Substitutions in a nanobody against a thiamine-binding protein domain

The target is a thiamine-binding protein domain-containing protein from an Acidimicrobiaceae bacterium.

Target sequence, possibly a single domain: MLSRMRIEFTIEPWVEGGHPPYVVAAVSTAEASGLDIDLGPFGTGVEGPADELYRLVPSVLEAAMTAGAERVSLQISWVPDR

Starting nanobody sequence: EVQLVESGGGVVQPGGSLRLSCAASGSGFRVYIMAWYRQAPGKQRELVALITSRGRIDSADSVKGRFTISRVNAKDTVYLQMNSLRPEDTALYYCYMLVYARGNLIDYWGQGTLVTVSS

Here is the predicted structure of the unmutated complex.
Amino acid sequence: MLSRMRIEFTIEPWVEGGHPPYVVAAVSTAEASGLDIDLGPFGTGVEGPADELYRLVPSVLEAAMTAGAERVSLQISWVPDR
Amino acid sequence: EVQLVESGGGVVQPGGSLRLSCAASGSGFRVYIMAWYRQAPGKQRELVALITSRGRIDSADSVKGRFTISRVNAKDTVYLQMNSLRPEDTALYYCYMLVYARGNLIDYWGQGTLVTVSS
């Protein structure tokens, strides 16, 4: 099995009751990758093969910042094999 | 167009149980978050429980241990099993879903199902 990673990103500023353009841009970019996306109150998680995630990260960062995000915080971790 | 169909509300005695269900109808969408909110008369709407597509759960402290949220992704359906009901649980319960469709994130709300807990 290929090694799997999870990235989790949060995009600021946060807006209650809405989905700012920079959040939509980031989520849409991740959706286009076809990877497993877990959107929740903790931020947006994307899980998949490491090489695909390494390619996805710059695209998500660019999409969010270009669409008006002020900050993107990102955590990357290995996912244990099953 | 996505429509949410709720069911399962009713009148129950304290200590009783109810199970709410809510299904999303339509096609061409993906449901990220499913949740239940409630609103008692004169109060603000509050989150009861939330579940993500991968099964991560967040619940209000006031319902932990008594209410269980679950979902069946293949049916786009969310459930709320409510046990040990108390009078303070009396409220209109709303199904909520966060949906991705056609490049956008969209909030969908049910019309609400009434739960009354009375002695």

Every structure and binding verdict here comes from computation, not from experiment.

1. The first round changes binder tyrosine 32 to asparagine, arginine 54 to threonine and tyrosine 100 to phenylalanine (numbered sequentially along each chain). On the target, Tyr32 touches Val27, Glu31, Ile37 and Leu39, Arg54 forms salt bridges with Asp36 and Glu47, and Tyr100 lies against helix residues Val27, Ser28 and Glu31. The set is predicted to impair binding severely. No reliable complex emerges, so the damage cannot be traced to a contact, and the starting design remains the running best.

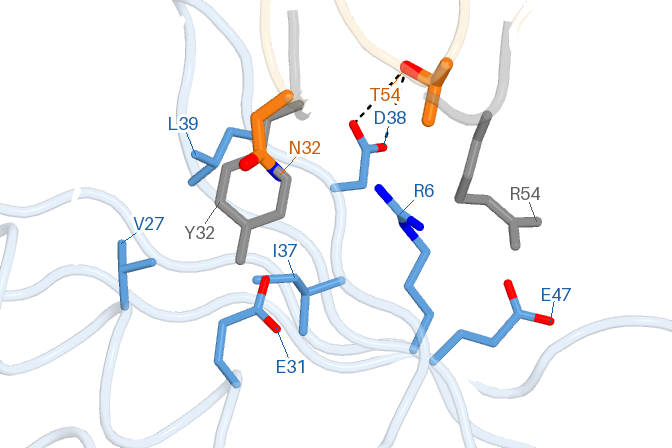
Arginine 54 to threonine and tyrosine 32 to asparagine near target Glu31, Leu39 and Glu47, with old side chains gray, new ones orange and target residues blue. Dashes in these pictures mark polar contacts in a single prediction; the discussion ignores those that don't recur across predictions.

2. Tyrosine 32 to asparagine and tyrosine 100 to phenylalanine return, now with serine 53 to leucine. The tyrosines hydrogen-bond to target Glu31 and Ser28 respectively, while Ser53 only grazes target Ile37 and Asp38. This combination is predicted to improve binding and becomes the running best. Asn32 rests on target Leu39, and Phe100 keeps the helix packing without the hydrogen bond. Target Asp38 gains backbone hydrogen bonds with binder Leu53 and Arg54, plus a salt bridge with binder Arg56. Closer engagement of CDR2 may explain the gain, though no substitution is isolated.

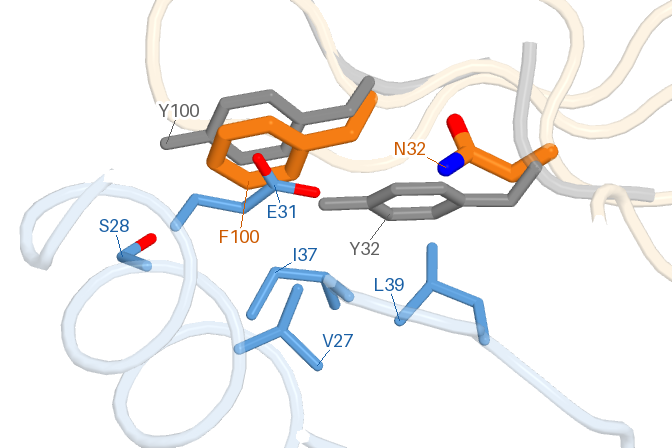
Tyrosine 100 to phenylalanine and tyrosine 32 to asparagine, with target Val27, Ser28, Glu31 and Leu39.

3. Next comes aspartate 58 to tyrosine in CDR2, where the aspartate hardly reaches target Pro41 and Phe42. The substitution is predicted to be beneficial and is carried forward. Tyr58 packs against both loop residues, probably because a broad aromatic ring suits proline and phenylalanine better than a short, charged side chain does.

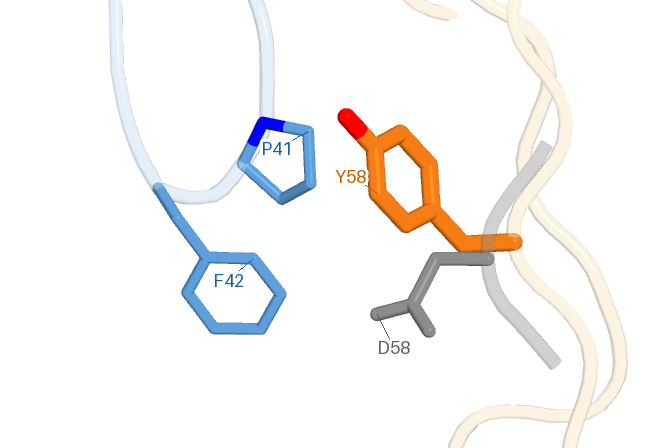
Aspartate 58 to tyrosine beside target Pro41 and Phe42.

4. This round combines valine 31 to isoleucine, arginine 54 to threonine and asparagine 104 to aspartate. Val31 has no persistent contact, Arg54 engages target Asp36, Asp38 and Glu47, and Asn104 brushes target Val24. By the model, the variant is less likely to bind than the running best. Ile31 reaches target Glu31, Ile37 and Leu39, but binder Asn32 loses its packing on that leucine. Thr54 hydrogen-bonds to target Asp38 and gives up the salt bridges. Either loss could contribute.

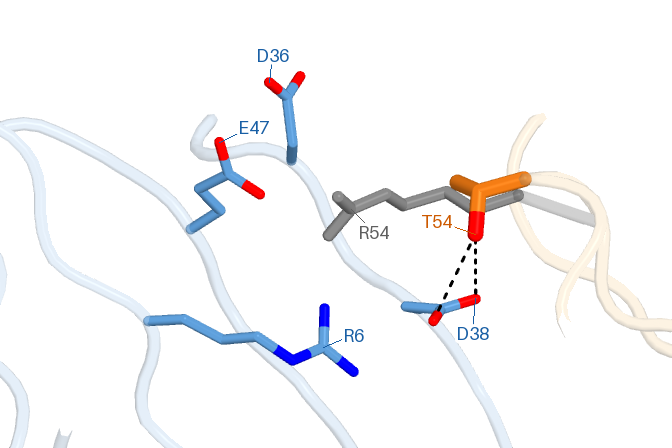
Arginine 54 to threonine among target Arg6, Asp36, Asp38 and Glu47.

5. Arginine 54 to threonine now appears alone, replacing the side chain that pairs with target Asp36 and Glu47. It is predicted to be strongly deleterious and is dropped. Thr54 packs against and hydrogen-bonds to target Asp38, but in this background that apparently cannot make up for the missing charge pairs.

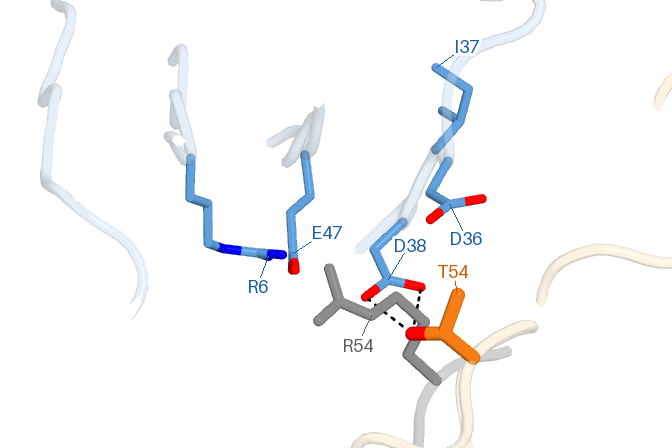
Arginine 54 to threonine, with target Asp36, Ile37, Asp38 and Glu47.

6. The substitutions are asparagine 32 to alanine, leucine 53 to tryptophan and tyrosine 58 to lysine. The old residues touch target Leu39, Asp38 and the Pro41/Phe42 pair, respectively. The model makes this variant far less likely to bind and cannot place it with confidence. Losing the ring that helped in round 3 is a plausible cause, but the other changes may matter as much.

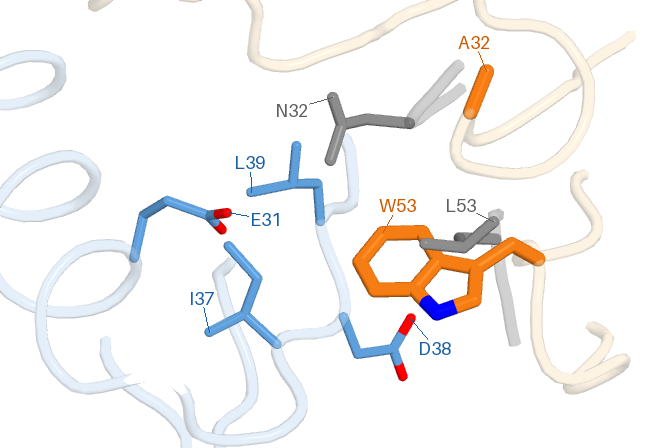
Leucine 53 to tryptophan and asparagine 32 to alanine near target Ile37, Asp38 and Leu39.

7. Arginine 30 to lysine alters a CDR1 residue that forms a salt bridge with target Glu31. The swap is predicted to be about neutral, and the running best keeps arginine. Lys30 makes the same bridge, suggesting that either positive side chain serves here.

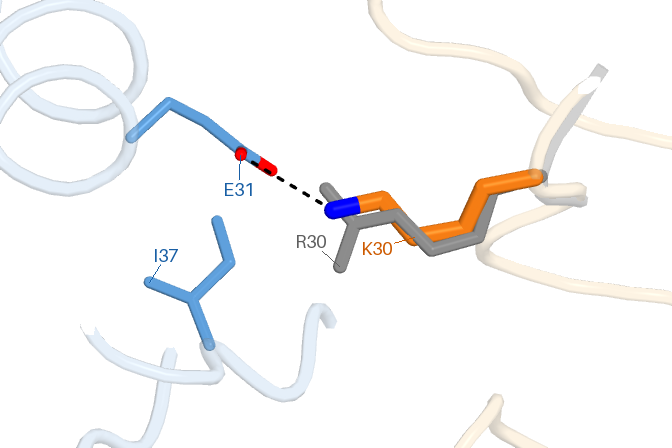
Arginine 30 to lysine beside target Glu31 and Ile37.

8. Arginine 56 to lysine comes with tyrosine 96 to aspartate and phenylalanine 100 to arginine. On the target, Arg56 pairs with Glu8 and Asp38 close to Arg6, Tyr96 skims His19, and Phe100 covers Val27, Ser28 and Glu31. Together they are predicted to impair binding greatly. There is no dependable structure to inspect, although trading a ring for a charge next to target Val27 could cost hydrophobic packing.

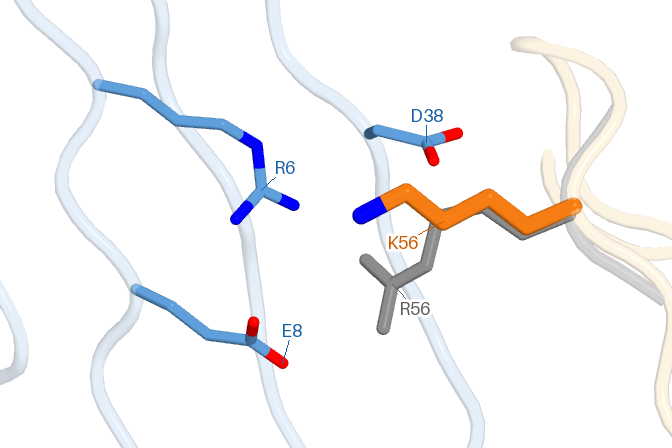
Arginine 56 to lysine near target Arg6, Glu8 and Asp38, with the variant laid onto the earlier design's pose.

9. This round changes arginine 30 to phenylalanine, arginine 56 to serine and tyrosine 96 to lysine. Arg30 pairs with target Glu31 and Arg56 with target Glu8 and Asp38, while Tyr96 scarcely meets target His19. The result is predicted to be highly deleterious, and the binding geometry is uncertain. Neither phenylalanine nor serine can form a salt bridge, which may be part of the reason.

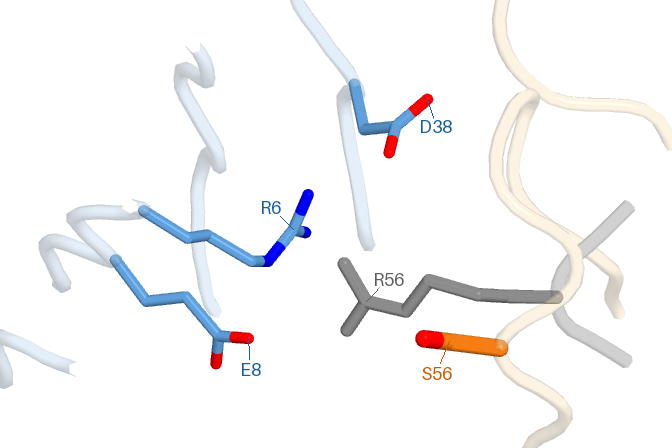
Arginine 56 to serine, with target Arg6, Glu8 and Asp38.

10. Leucine 50 to phenylalanine, tyrosine 96 to arginine and leucine 98 to phenylalanine are tried together. Leu50 sits on target Pro41, and Leu98 on target His19, which Tyr96 touches only lightly. Binding is much less likely, by the model, and the round 3 design stays the running best. The larger rings might crowd the target's loops, but without a trustworthy complex that is a guess.

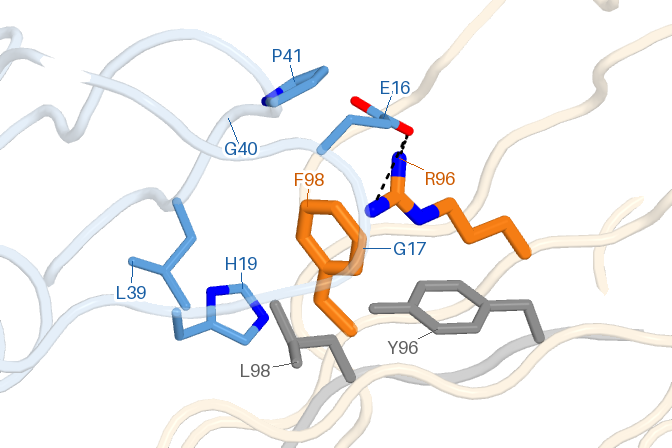
Leucine 98 to phenylalanine and tyrosine 96 to arginine near target His19, Leu39 and Pro41.

11. Valine 31 to isoleucine and arginine 54 to threonine are now joined by isoleucine 33 to alanine. Val31 has no stable partner, Ile33 lies on target Leu39 and Gly40, and Arg54 bridges to target Asp36 and Glu47. The trio is predicted to improve binding and becomes the running best. Ile31 makes no lasting contact, Ala33 only brushes target Leu39, and Thr54 hydrogen-bonds to target Asp38. Elsewhere, binder Asn32 gains hydrogen bonds to the backbone of target Ile37 and Leu39, and framework Leu47 reaches target Pro41, while binder Arg30 and Arg56 lose their bridges to target Glu31 and Asp38. A smaller residue 33 may let the binder settle against the target strand, offsetting a substitution that was costly alone. The alanine is never tested by itself, however.

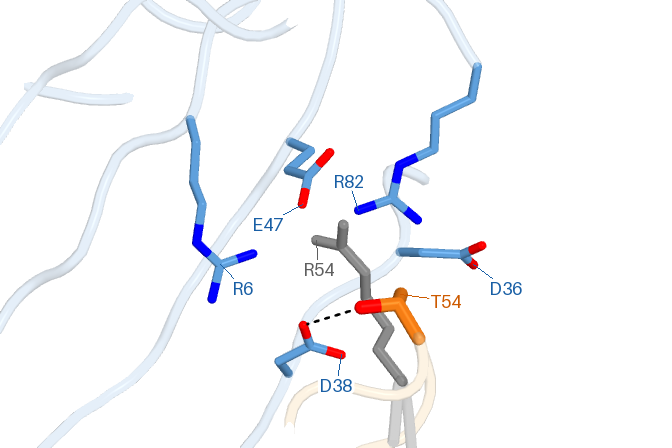
Arginine 54 to threonine amid target Arg6, Asp36, Asp38, Glu47 and Arg82.

12. Leucine 50 to valine shortens a CDR2 side chain resting on target Pro41. It is predicted to impair binding sharply. Val50 still touches the proline, and some packing appears elsewhere, but binder Asn32 loses its hydrogen bond to target Ile37, and binder Thr52 and the Thr54 backbone lose theirs to target Asp38. The shorter, branched residue seems to shift the binder out of alignment with the strand.

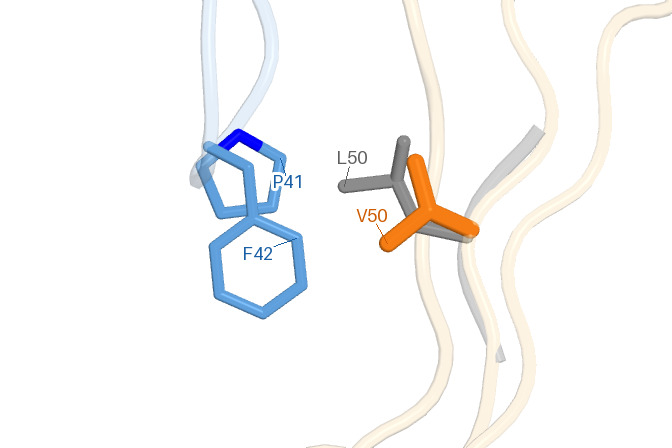
Leucine 50 to valine beside target Pro41 and Phe42, with the old binder laid onto the new pose.

13. Threonine 54 to aspartate replaces a residue that packs against target Asp38 and hydrogen-bonds to it through both backbone and side chain. The change is predicted to be strongly deleterious, leaving no convincing bound arrangement. Repulsion is the likely reason, since the new carboxylate would face target Asp36, Asp38 and Glu47.

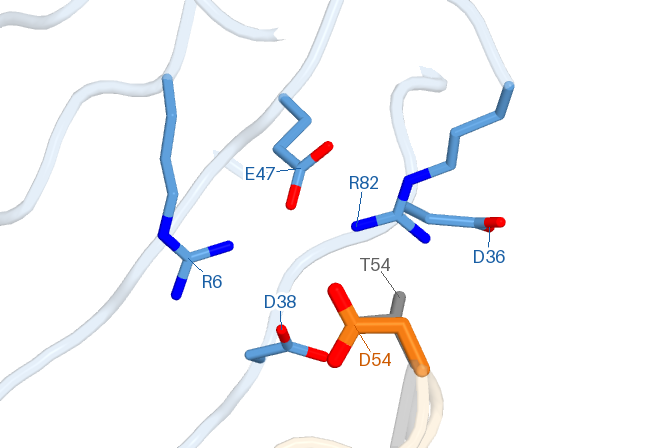
Threonine 54 to aspartate near target Asp36, Asp38 and Glu47, with the variant laid onto the earlier design's pose.

14. Next are asparagine 32 to methionine, leucine 53 to asparagine and arginine 56 to glutamate. On the target, Asn32 bonds to the backbone of Ile37 and Leu39, Leu53 makes a backbone hydrogen bond with Asp38, and Arg56 pairs with Glu8 while lying against Arg6. By the model, this variant is far less likely to bind, and its placement is unresolved. Methionine cannot reproduce the amide's hydrogen bonds, and glutamate could repel target Glu8, so several causes are possible.

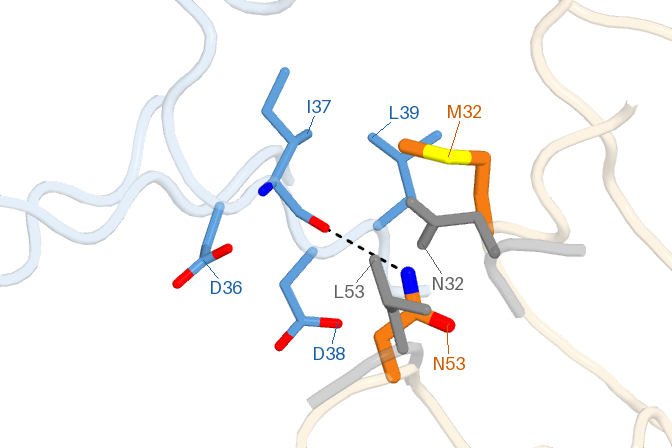
Asparagine 32 to methionine and leucine 53 to asparagine along target Asp36, Ile37, Asp38 and Leu39.

15. Asparagine 32 to leucine, on its own, puts a nonpolar group of similar size in place of the amide bonded to target Ile37 and Leu39. It is predicted to impair binding severely. Leu32 still packs against target Leu39, but the hydrogen bonds vanish, as does the one between binder Leu53 and target Asp38. Contacts lost in round 11 return without rescuing the design. The amide probably anchors the arrangement of the running best.

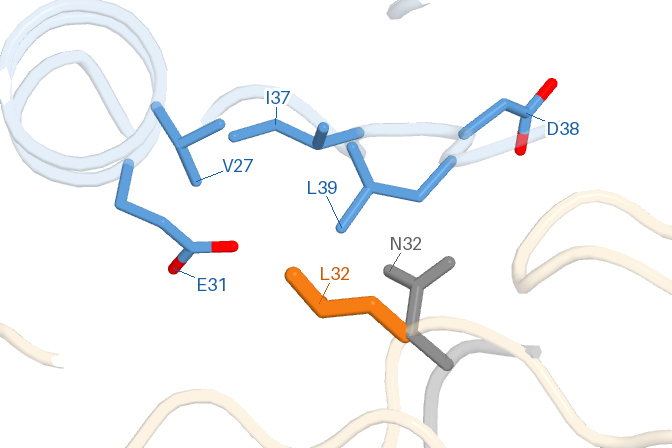
Asparagine 32 to leucine, with target Val27, Glu31, Ile37 and Leu39.

16. This round makes arginine 30 to asparagine, phenylalanine 100 to asparagine and leucine 105 to tyrosine. Arg30 by now pairs with target Asp36, Phe100 covers the target helix, and Leu105 touches target His19 and Val27. The combination is predicted to be very deleterious. No credible complex shows why, though losing both a charge pair and aromatic packing could account for it.

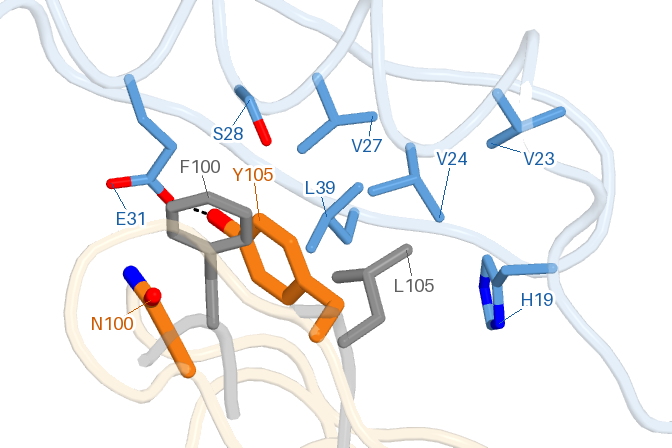
Leucine 105 to tyrosine and phenylalanine 100 to asparagine near target His19, Val27, Ser28 and Glu31.

17. Threonine 54 to aspartate and arginine 56 to glutamate accompany phenylalanine 100 to tyrosine. The old residues meet target Asp38, target Arg6 and Glu8, and the target helix, respectively. The model finds binding much less likely and settles on no firm pose. The added acids are the likelier culprits, since Asp54 was damaging alone and Tyr100 fitted against the helix in the starting design.

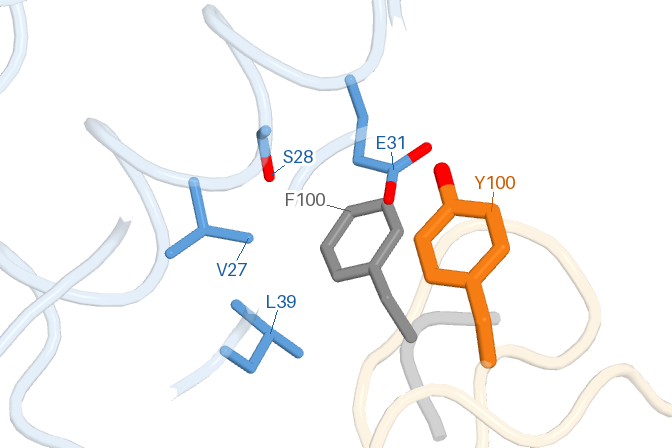
Phenylalanine 100 to tyrosine near target Val27, Ser28 and Glu31, with the variant laid onto the earlier design's pose.

18. Alanine 33 to tyrosine enlarges a CDR1 residue that just grazes target Leu39. The substitution is predicted to impair binding and is not kept. Tyr33 packs against target Leu39 and Gly40, as isoleucine once did, but binder Leu47 loses target Pro41. This fits the idea that bulk here holds the neighbouring binder surface away from the target.

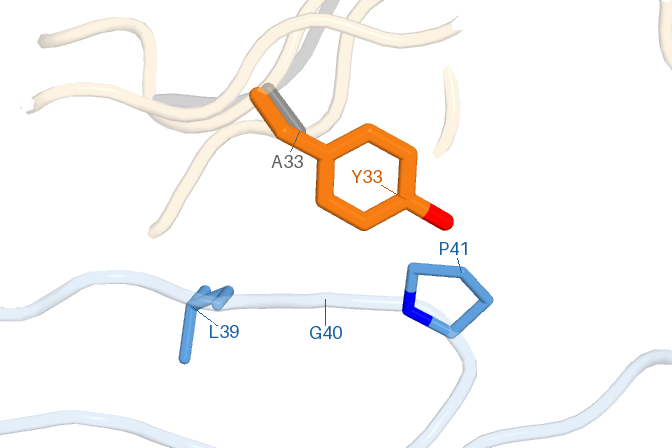
Alanine 33 to tyrosine beside target Leu39, Gly40 and Pro41.

The best design overall is the one from round 11: EVQLVESGGGVVQPGGSLRLSCAASGSGFRINAMAWYRQAPGKQRELVALITLTGRIYSADSVKGRFTISRVNAKDTVYLQMNSLRPEDTALYYCYMLVFARGNLIDYWGQGTLVTVSS

It differs from the start by carrying Ile31, Asn32, Ala33, Leu53, Thr54, Tyr58 and Phe100. By the model it is far more likely to bind than the starting nanobody, although confidence in its interface is only moderate.

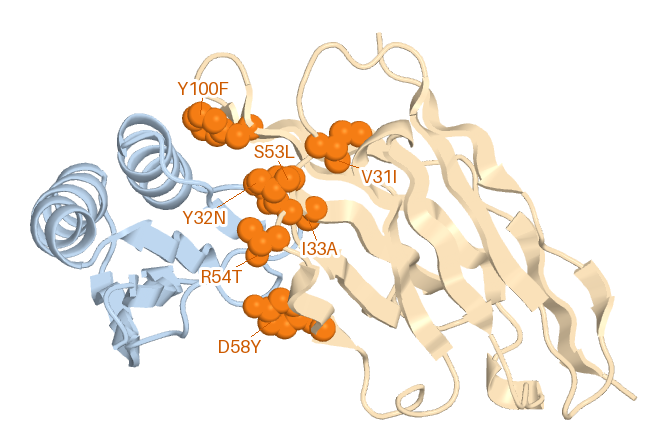
The final complex, with the target pale blue, the binder pale orange and side chains that differ from the start as orange spheres.

The predictions favor a binder that hydrogen-bonds along the target strand from Ile37 to Leu39, using an amide at binder position 32, threonines at 52 and 54, and the CDR2 backbone. That arrangement goes with a small residue at 33 and leucine at 50. With isoleucine still at 33, arginine is preferred at 54.

Around the strand, they favor an aromatic residue at binder position 58 against target Pro41 and Phe42. The best design also keeps Phe100 on the target helix, Leu98 on target Leu39, Leu105 and Asp107 at target His19, and positive residues at 30 and 56 facing target acids. The predictions argue against an acid at binder position 54, leucine at 32, valine at 50 and tyrosine at 33. Extra packing is a poor trade when it disturbs the hydrogen bonds to the strand.